A tryptophan sits on a helix at one side of this binding site, offering a broad, flat ring for a partner to lean on. It belongs to the target, a winged helix DNA-binding protein from Actinomycetes.

Target sequence: MPSDAIPAVPSNVLFEVWLLSRRAYRLLDGSLRESGLSADEFAVYSLLVAAPRSPSWLAQWMAAPLTTVSSYVRRFEQRGHVTREPDPADARSYRLALTDAGRAAHRAAGELFLGVLASVEADLGPGLDDARQEIVRTAAAIDRAASATM

Starting binder: SERRREILKALRDELFDLEFMLMIAKIPKDAILAGSGPNEPYEGMTEEEIKAEFDSIMSEIREEIEEVEKLIERAEEAD

Folding the sequences together gives this model.
């Protein structure tokens, strides 16, 4: 058979990033299904395992509206997976921390995540670090463009 | 024994969390240095100061991992 390569389309980095994000989300959400956490929920728990975080910090990191983060927080509290800590630097804000039950739920999902992660990173092989650096550089360019259009 | 199994489970859970924290720590470092992500704790710091702060955080996590691994070894060697 001759090559089945798809004809090249004009470069469009924003559309390519969007499509990549959807593919990554679908992979993670499908792989984590048995854990009871969605891909977005697992991402939030993962950020919290490293340190307590304010809702505004989470919103900025996730590039999501604060109302979206607040909905997650309410759900996680109802599960008994997070608690609120007073923020010593700002009495009007609080930080979220995982409970022992939240850490256990995260570990269960984390086992599934590590399997998928290992598969993807093995395929990237020696190019893994370069790929990570280009993703970070592209994200920074996007963030700068967002700031300029305030 | 059952007590030893409970101690080992707690230590292995802690180790999993620490290793996951170490893996995750590189993501904020790279994002902050590239000018992306939340900047609040790092405003006013130079690139070198930010690198040193993350290296220190990761070094502390590695030290905790080593300590937990030693505790696991001792618990596995007990009667």
């Amino acid at each position: 058979m001759p090559s089945d390569a798809i004809p090249a389309v004009p470069s469009n980095v924003l559309f390519e990033v969007w499509l990549l994000s959807r593919r990554a989300y679908r992979l993670l959400d499908g792989s984590l299904r048995e854990s009871g956490l969605s891909a977005d929920e697992f991402a939030v728990y993962s950020l919290l395992v490293a340190a307590p975080r304010s809702p505004s910090w989470l919103a900025q990191w996730m590039a999501a509206p604060l109302t979206t983060v607040s909905s997650y927080v309410r759900r996680f509290e109802q599960r008994g997976h997070v608690t609120r800590e007073p923020d010593p630097a700002d009495a009007r804000s609080y930080r979220l921390a995982l409970t022992d039950a939240g850490r256990a739920a995260h570990r269960a999902a984390g086992e599934l995540f590590l399997g998928v992660l290992a598969s993807v990173e093995a395929d990237l092989g020696p190019g893994l670090d370069d790929a990570r650096q280009e993703i970070v550089r592209t994200a920074a360019a996007i963030d700068r463009a967002a700031s300029a259009t305030m | 024994s059952e007590r030893r199994r409970e101690i080992l489970k707690a230590l292995r859970d802690e180790l999993f969390d620490l290793e996951f924290m170490l893996m995750i720590a590189k993501i904020p470092k790279d994002a902050i240095l590239a000018g992306s992500g939340p900047n609040e704790p790092y405003e006013g710091m130079t690139e070198e100061e930010i690198k040193a702060e993350f290296d220190s955080i990761m070094s502390e996590i590695r030290e905790e991992i080593e300590e937990v691994e030693k505790l696991i070894e001792r618990a596995e060697e007990a009667d």

That tryptophan is the target's W61. The binder, a 79-residue minibinder, meets the target with its first helix and the loop that follows. Each variant is made from the best design so far, the template, and compared with it. Every structure and binding outcome here is a computer prediction, and none is measured.

Problem: What happens with D17E in the binder's first helix and E40D in its loop?

Solution: The variant is predicted to bind far worse, and the template stays. In the template, D17 forms salt bridges with the target's R103 and R107, while E40 has no stable contact. Both edits keep the charge and change only its reach, yet the variant cannot be placed reliably on the target, so the cause is unclear.

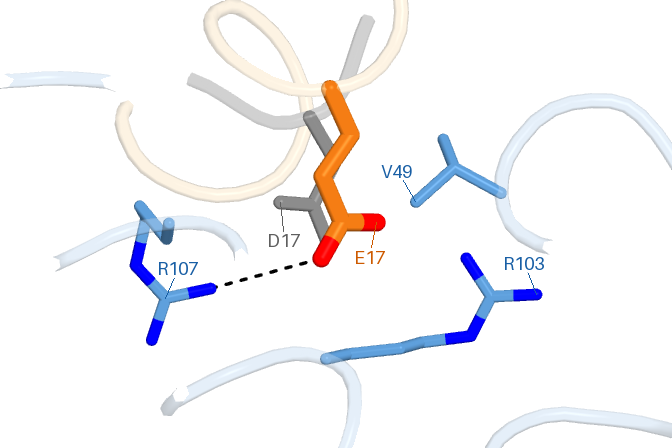
D17E near the target's V49, R103 and R107, with the old side chain gray, the new one orange and target residues blue. In every panel, a dashed line is a polar contact in that particular model; only those that persist from model to model count as bonds in the text.

Problem: How do D13W and D17P, a helical turn apart, affect the starting design?

Solution: Predicted binding is much weaker, and neither edit is kept. Both aspartates pair with the target's R107 in the template, whereas the variant has no dependable bound position. Removing their charges could explain this, as could proline's tendency to disrupt a helix.

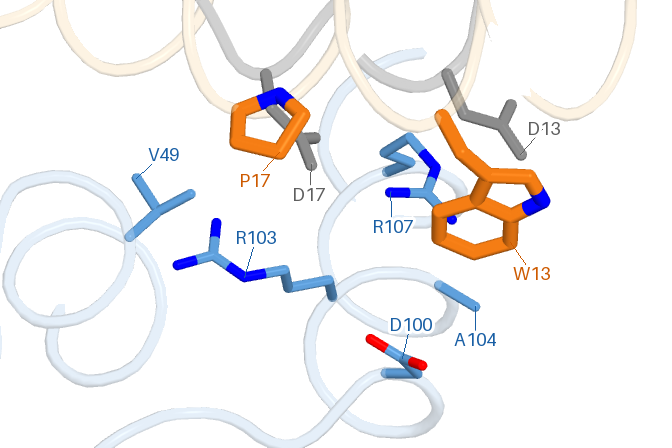
An overlay of D13W and D17P near the target's R103, A104 and R107.

Problem: What if D17E is paired with A31F, farther along the helix?

Solution: The pair is computed to be unfavorable and is dropped. E17 keeps the salt bridge to the target's R107 but loses the one to R103. F31 touches the target's W61, as alanine does, and also reaches V136 and A139, while the binder's F20 loses S46. The bigger ring may shift the helix, though either edit could be responsible.

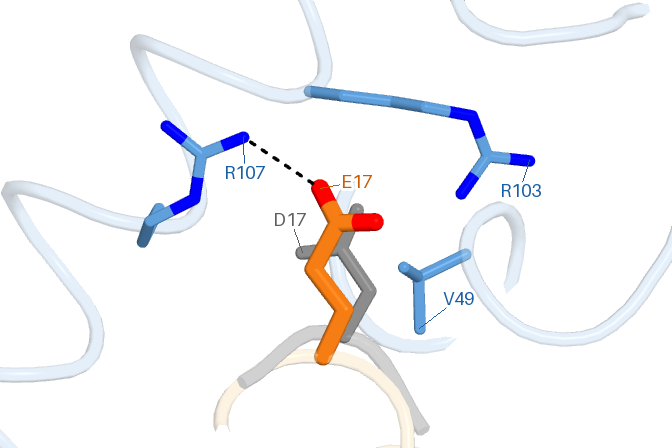
D17E with the target's V49, R103 and R107.

Problem: How does the binder fare with the helix edits F16L and D30N?

Solution: It is predicted to bind much worse, so the starting design remains the template. There, F16 lies across the target's R107, G110, E111 and L114, and D30 pairs with R132. The variant's placement is uncertain. Leucine may cover that stretch less well than a flat ring, but the charge at 30 disappears too.

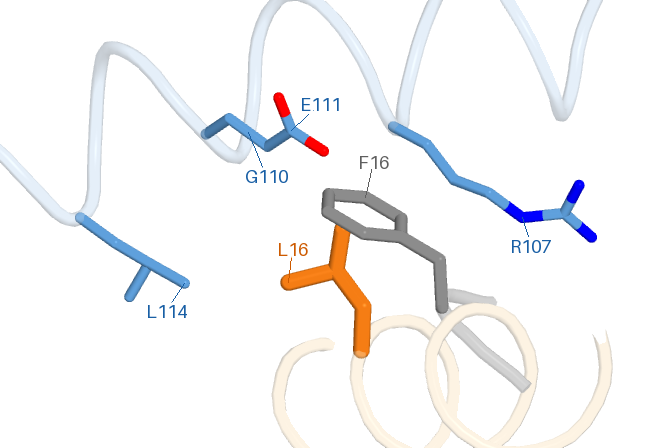
F16L with the target's R107, G110, E111 and L114.

Problem: What do P28L and D30I do late in the first helix?

Solution: Predicted binding is much stronger, and this variant becomes the template. P28 touches only the target's W61, whereas L28 spans W57 and W61. I30 trades the salt bridge with R132 for a nonpolar contact with V136. The binder's K26 also no longer sits near the like-charged R132, while M21 and M23 loosen their contacts with V49 and L114. Better hydrophobic coverage and less repulsion plausibly outweigh the losses, but the two edits share the credit.

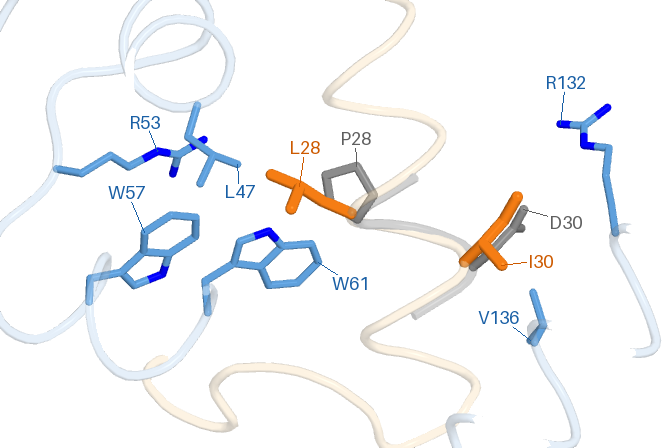
P28L and D30I with the target's W57, W61, R132 and V136.

Problem: With L28 and I30 in place, what is the effect of D17S and I27P?

Solution: These helix edits are computed to be strongly unfavorable, and the template is unchanged. S17 still touches the target's V49 but gives up the salt bridge with R107. P27 loses isoleucine's faint contact with W61, and the neighboring L28 loses W57. Both the missing charge and a proline-distorted helix are plausible causes.

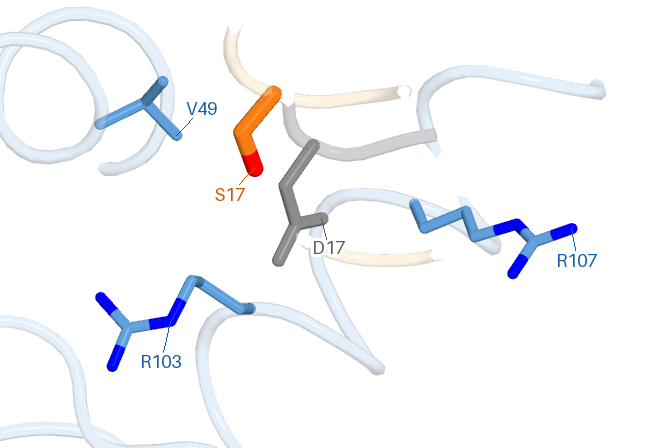
D17S with the target's V49, R103 and R107.

Problem: What comes of I24L in the helix together with P38S in the loop?

Solution: Predicted binding weakens sharply, and the variant is set aside. I24 rests against the target's S46 and A50, but L24 only grazes S46. P38 nestles among W57, Q60 and W61, but S38 merely brushes Q60, and the binder's S36 loses its hydrogen bond to D143. Proline's rigid, nonpolar ring probably both shapes the loop and suits the tryptophans.

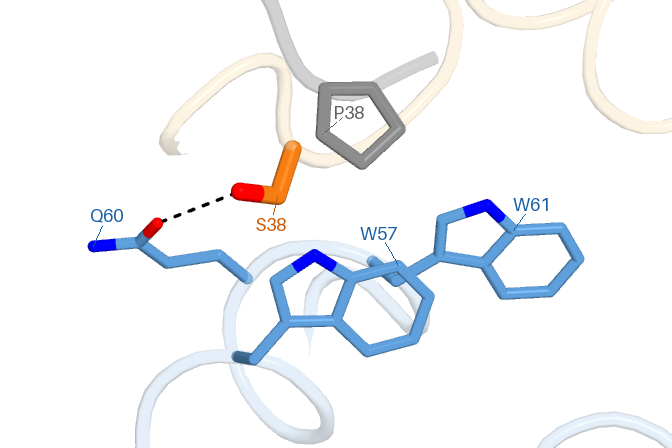
P38S with the target's W57, Q60 and W61.

Problem: How does the template respond to F16N and I24M, both in the first helix?

Solution: The variant is predicted to bind far worse and is not kept. With no reliable model of its complex, only the old contacts offer clues. Small, polar asparagine seems a poor substitute for the ring against the target's G110 and L114, and methionine is floppier than the isoleucine against S46 and A50.

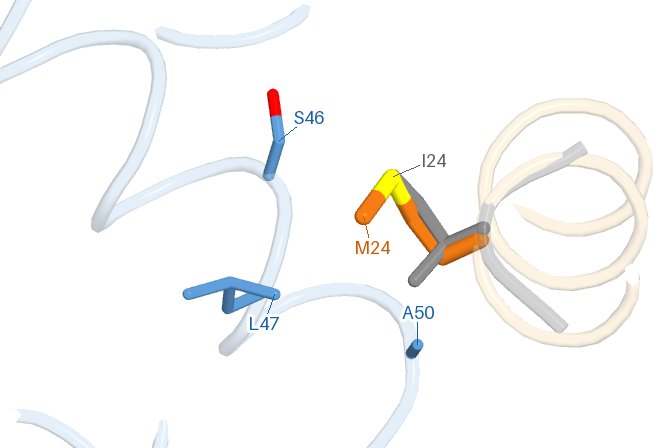
An overlay of I24M near the target's S46, L47 and A50.

Problem: What about M23L in the helix and E40H in the loop?

Solution: Predicted binding is weaker, so the template holds. M23 lightly touches the target's F113 and L114, and the shorter leucine keeps no lasting contact. H40 skims W57 just as glutamate does. These small differences do not clearly explain the result.

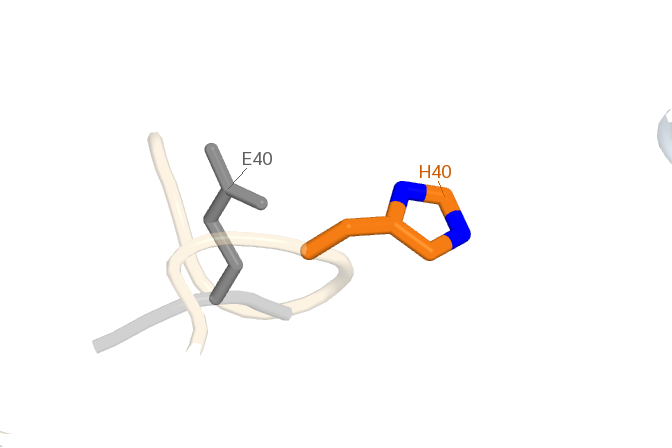
E40H, with no target residue near enough to draw.

Problem: What follows from I27V in the helix and E40Q in the loop?

Solution: Predicted binding is essentially unchanged, and the template is retained. V27 sits more firmly against the target's W61 than isoleucine does, and Q40 keeps the faint contact with W57. Both positions appear to tolerate conservative edits, unless opposing effects cancel.

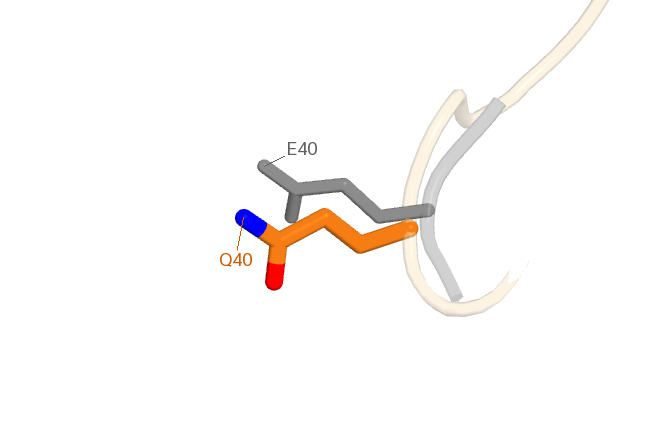
E40Q, with no target residue within drawing range.

Problem: What happens when F16M and M21F swap a ring and a methionine within the helix?

Solution: The swap is computed to be highly unfavorable and is discarded. The variant has no trustworthy placement. Position 16 again loses the ring that lies over the target's G110, while position 21, which touches A50 in the template, gains bulk that may not fit there.

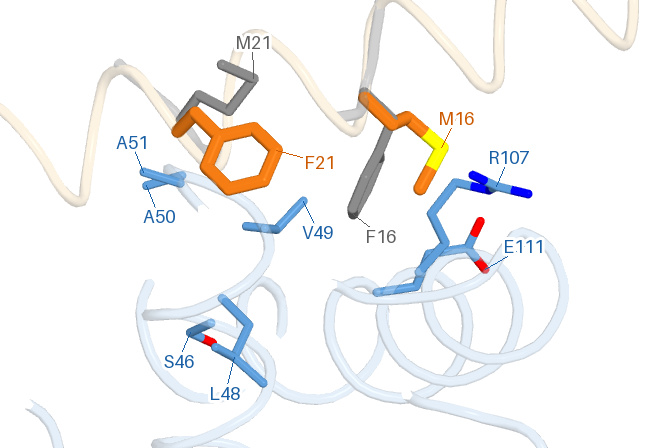
An overlay of M21F and F16M near the target's V49, A50, R107 and E111.

Problem: How do F16Y in the helix and E40D in the loop compare with the template?

Solution: The variant is predicted to bind worse and goes no further. Y16 keeps the target's R107, G110 and L114 but loses E111, and V49 now touches the binder's M21 instead of D17. D40 still grazes W57. Unlike the earlier variants at 16, this one retains a defined binding position, hinting that an aromatic ring matters.

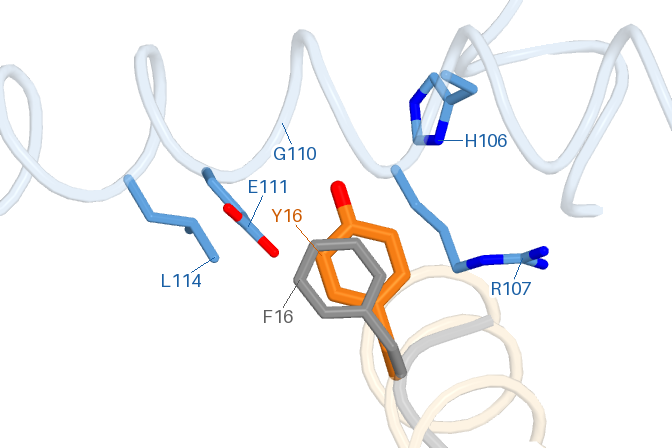
F16Y with the target's R107, G110, E111 and L114.

Problem: What if the loop edit P38S comes with I24Y in the helix?

Solution: Predicted binding is much weaker, and the template stands. Where this variant sits is uncertain. Tyrosine may be too large for isoleucine's place against the target's S46 and A50, but the variant also lacks the proline that meets W57, Q60 and W61.

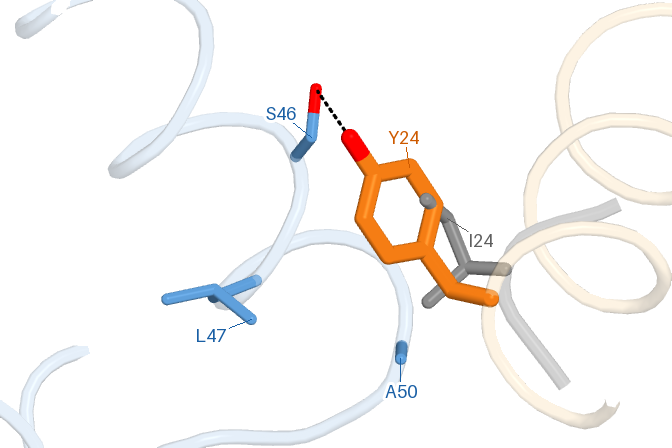
I24Y with the target's S46, L47 and A50.

Problem: What do F20Y and I24V do in the middle of the helix?

Solution: They are computed to be very unfavorable, and neither carries forward. Y20 touches the same target residues as phenylalanine: F42, S46, H106 and F113. V24 keeps A50 but loses S46. So small a change in contacts hardly explains so large a drop, though burying tyrosine's hydroxyl without a partner could be costly.

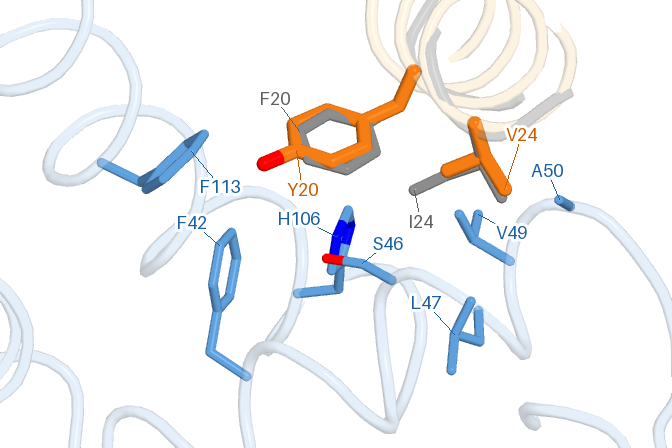
F20Y and I24V with the target's F42, S46, A50, H106 and F113.

Problem: What is the result of M21A and A25V, on successive turns of the helix?

Solution: The variant is predicted to bind better and becomes the new template. A21 touches the target's V49 and A50, where methionine touches only A50, and V25 adds a light contact with A50. Elsewhere, the binder's L28 gains L47, I32 gains W61 and S36 gains A139, while F20 loses S46 and P38 loses W57. A smaller side chain at 21 may let the helix settle differently, although neither edit is tested alone.

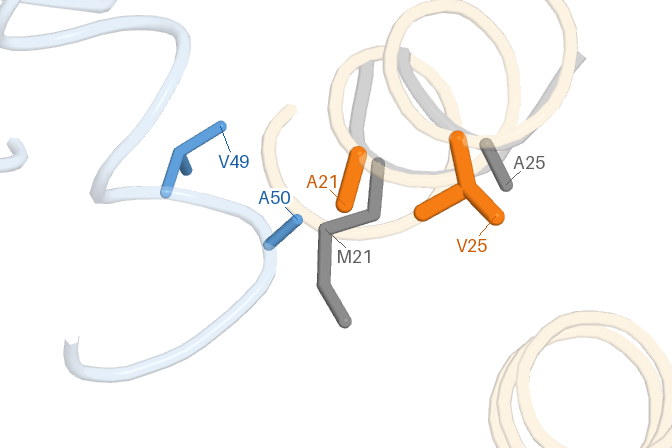
M21A and A25V with the target's V49 and A50.

Problem: How does this template take A21V in the helix and P38N in the loop?

Solution: Predicted binding is far weaker, so both edits are dropped. V21 keeps alanine's contacts with the target's V49 and A50. N38 only brushes W57 and Q60, giving up proline's hold on W61, and the binder's S36 loses A139 and A140. The binder's L28 also loses L47, and its K9 approaches the like-charged R107. As with serine, replacing proline appears to loosen the loop, though valine may contribute.

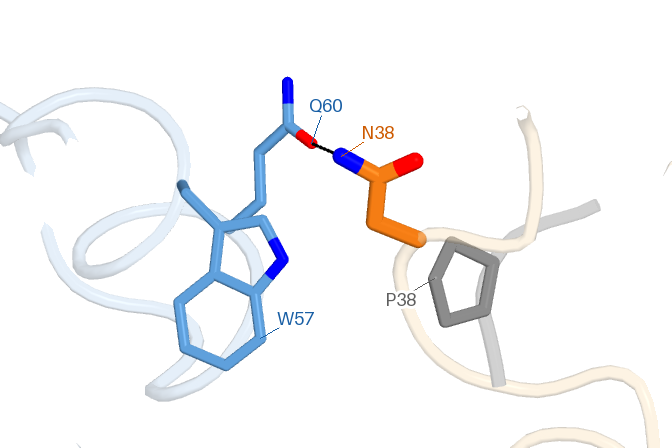
An overlay of P38N with the target's W57 and Q60.

Problem: What happens with V25A in the helix and G37E in the loop?

Solution: The variant is predicted to bind much worse and is not adopted. Its position on the target is unresolved. In the template, V25 just touches the target's A50, and the backbone of G37 hydrogen bonds to D143. Alanine at 25 is compatible with a defined complex in earlier templates, so suspicion falls on glutamate, which restricts the backbone and puts a negative charge near D143.

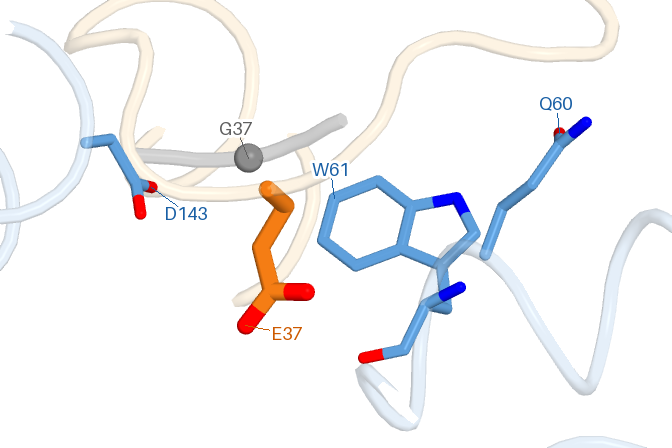
An overlay of G37E near the target's Q60, W61 and D143.

Problem: What is the effect of the helix edits D13Q and F20W?

Solution: The pair is computed to be unfavorable, and the template stays. Q13 replaces the salt bridge to the target's R107 with a hydrogen bond. W20 keeps F42, H106 and F113, adds V49, G110 and L114, and hydrogen bonds to S46 and H106. The binder's D17 gains a salt bridge with R103 but loses V49, while L28 loses L47 and P41 loses Q60. The larger ring may displace the binder, or the lost charge may matter more than the added contacts.

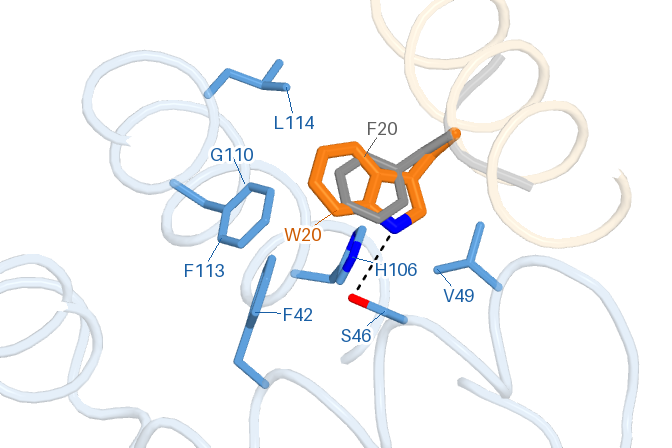
F20W with the target's F42, S46, H106, F113 and L114.

The best design overall carries P28L, D30I, M21A and A25V. It is predicted to bind far better than the start, with a confidently modelled interface.

Final binder: SERRREILKALRDELFDLEFALMIVKILKIAILAGSGPNEPYEGMTEEEIKAEFDSIMSEIREEIEEVEKLIERAEEAD

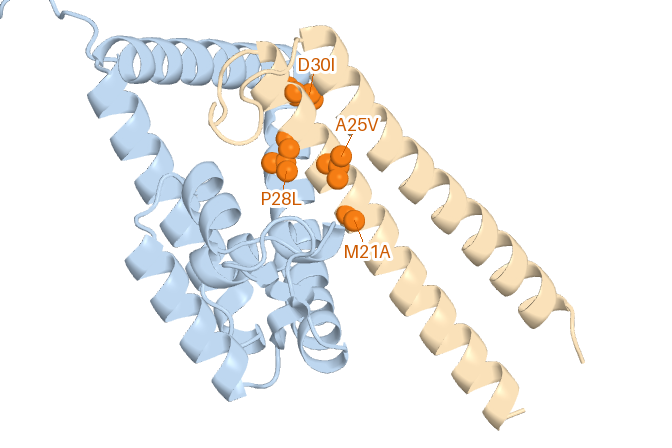
The whole final complex, with the target pale blue, the binder pale orange and side chains that differ from the start as orange spheres.

What does this target want from a binder? Since the edits come in pairs, single-position preferences are inferences. The predictions favor aspartates at binder positions 13 and 17, facing the target's R107, and phenylalanines at 16 and 20, the first over G110 and L114 and the second against F42, H106 and F113. Near the target's S46, V49 and A50, they favor compact nonpolar side chains: alanine at 21, isoleucine at 24 and valine at 25.

Farther along, the predictions favor hydrophobic coverage, with the binder's L28 against the target's L47, W57 and W61, and I30 against V136. In the loop, they favor glycine at 37, its backbone bonded to the target's D143, and proline at 38 against Q60 and W61.

They disfavor variants that put proline at 17 or 27, remove the ring at 16, replace the isoleucine at 24, or introduce a polar side chain at 37 or 38. Bulk alone is no advantage either: variants with larger rings at 20 or 31 can touch more of the target and still be predicted to bind worse.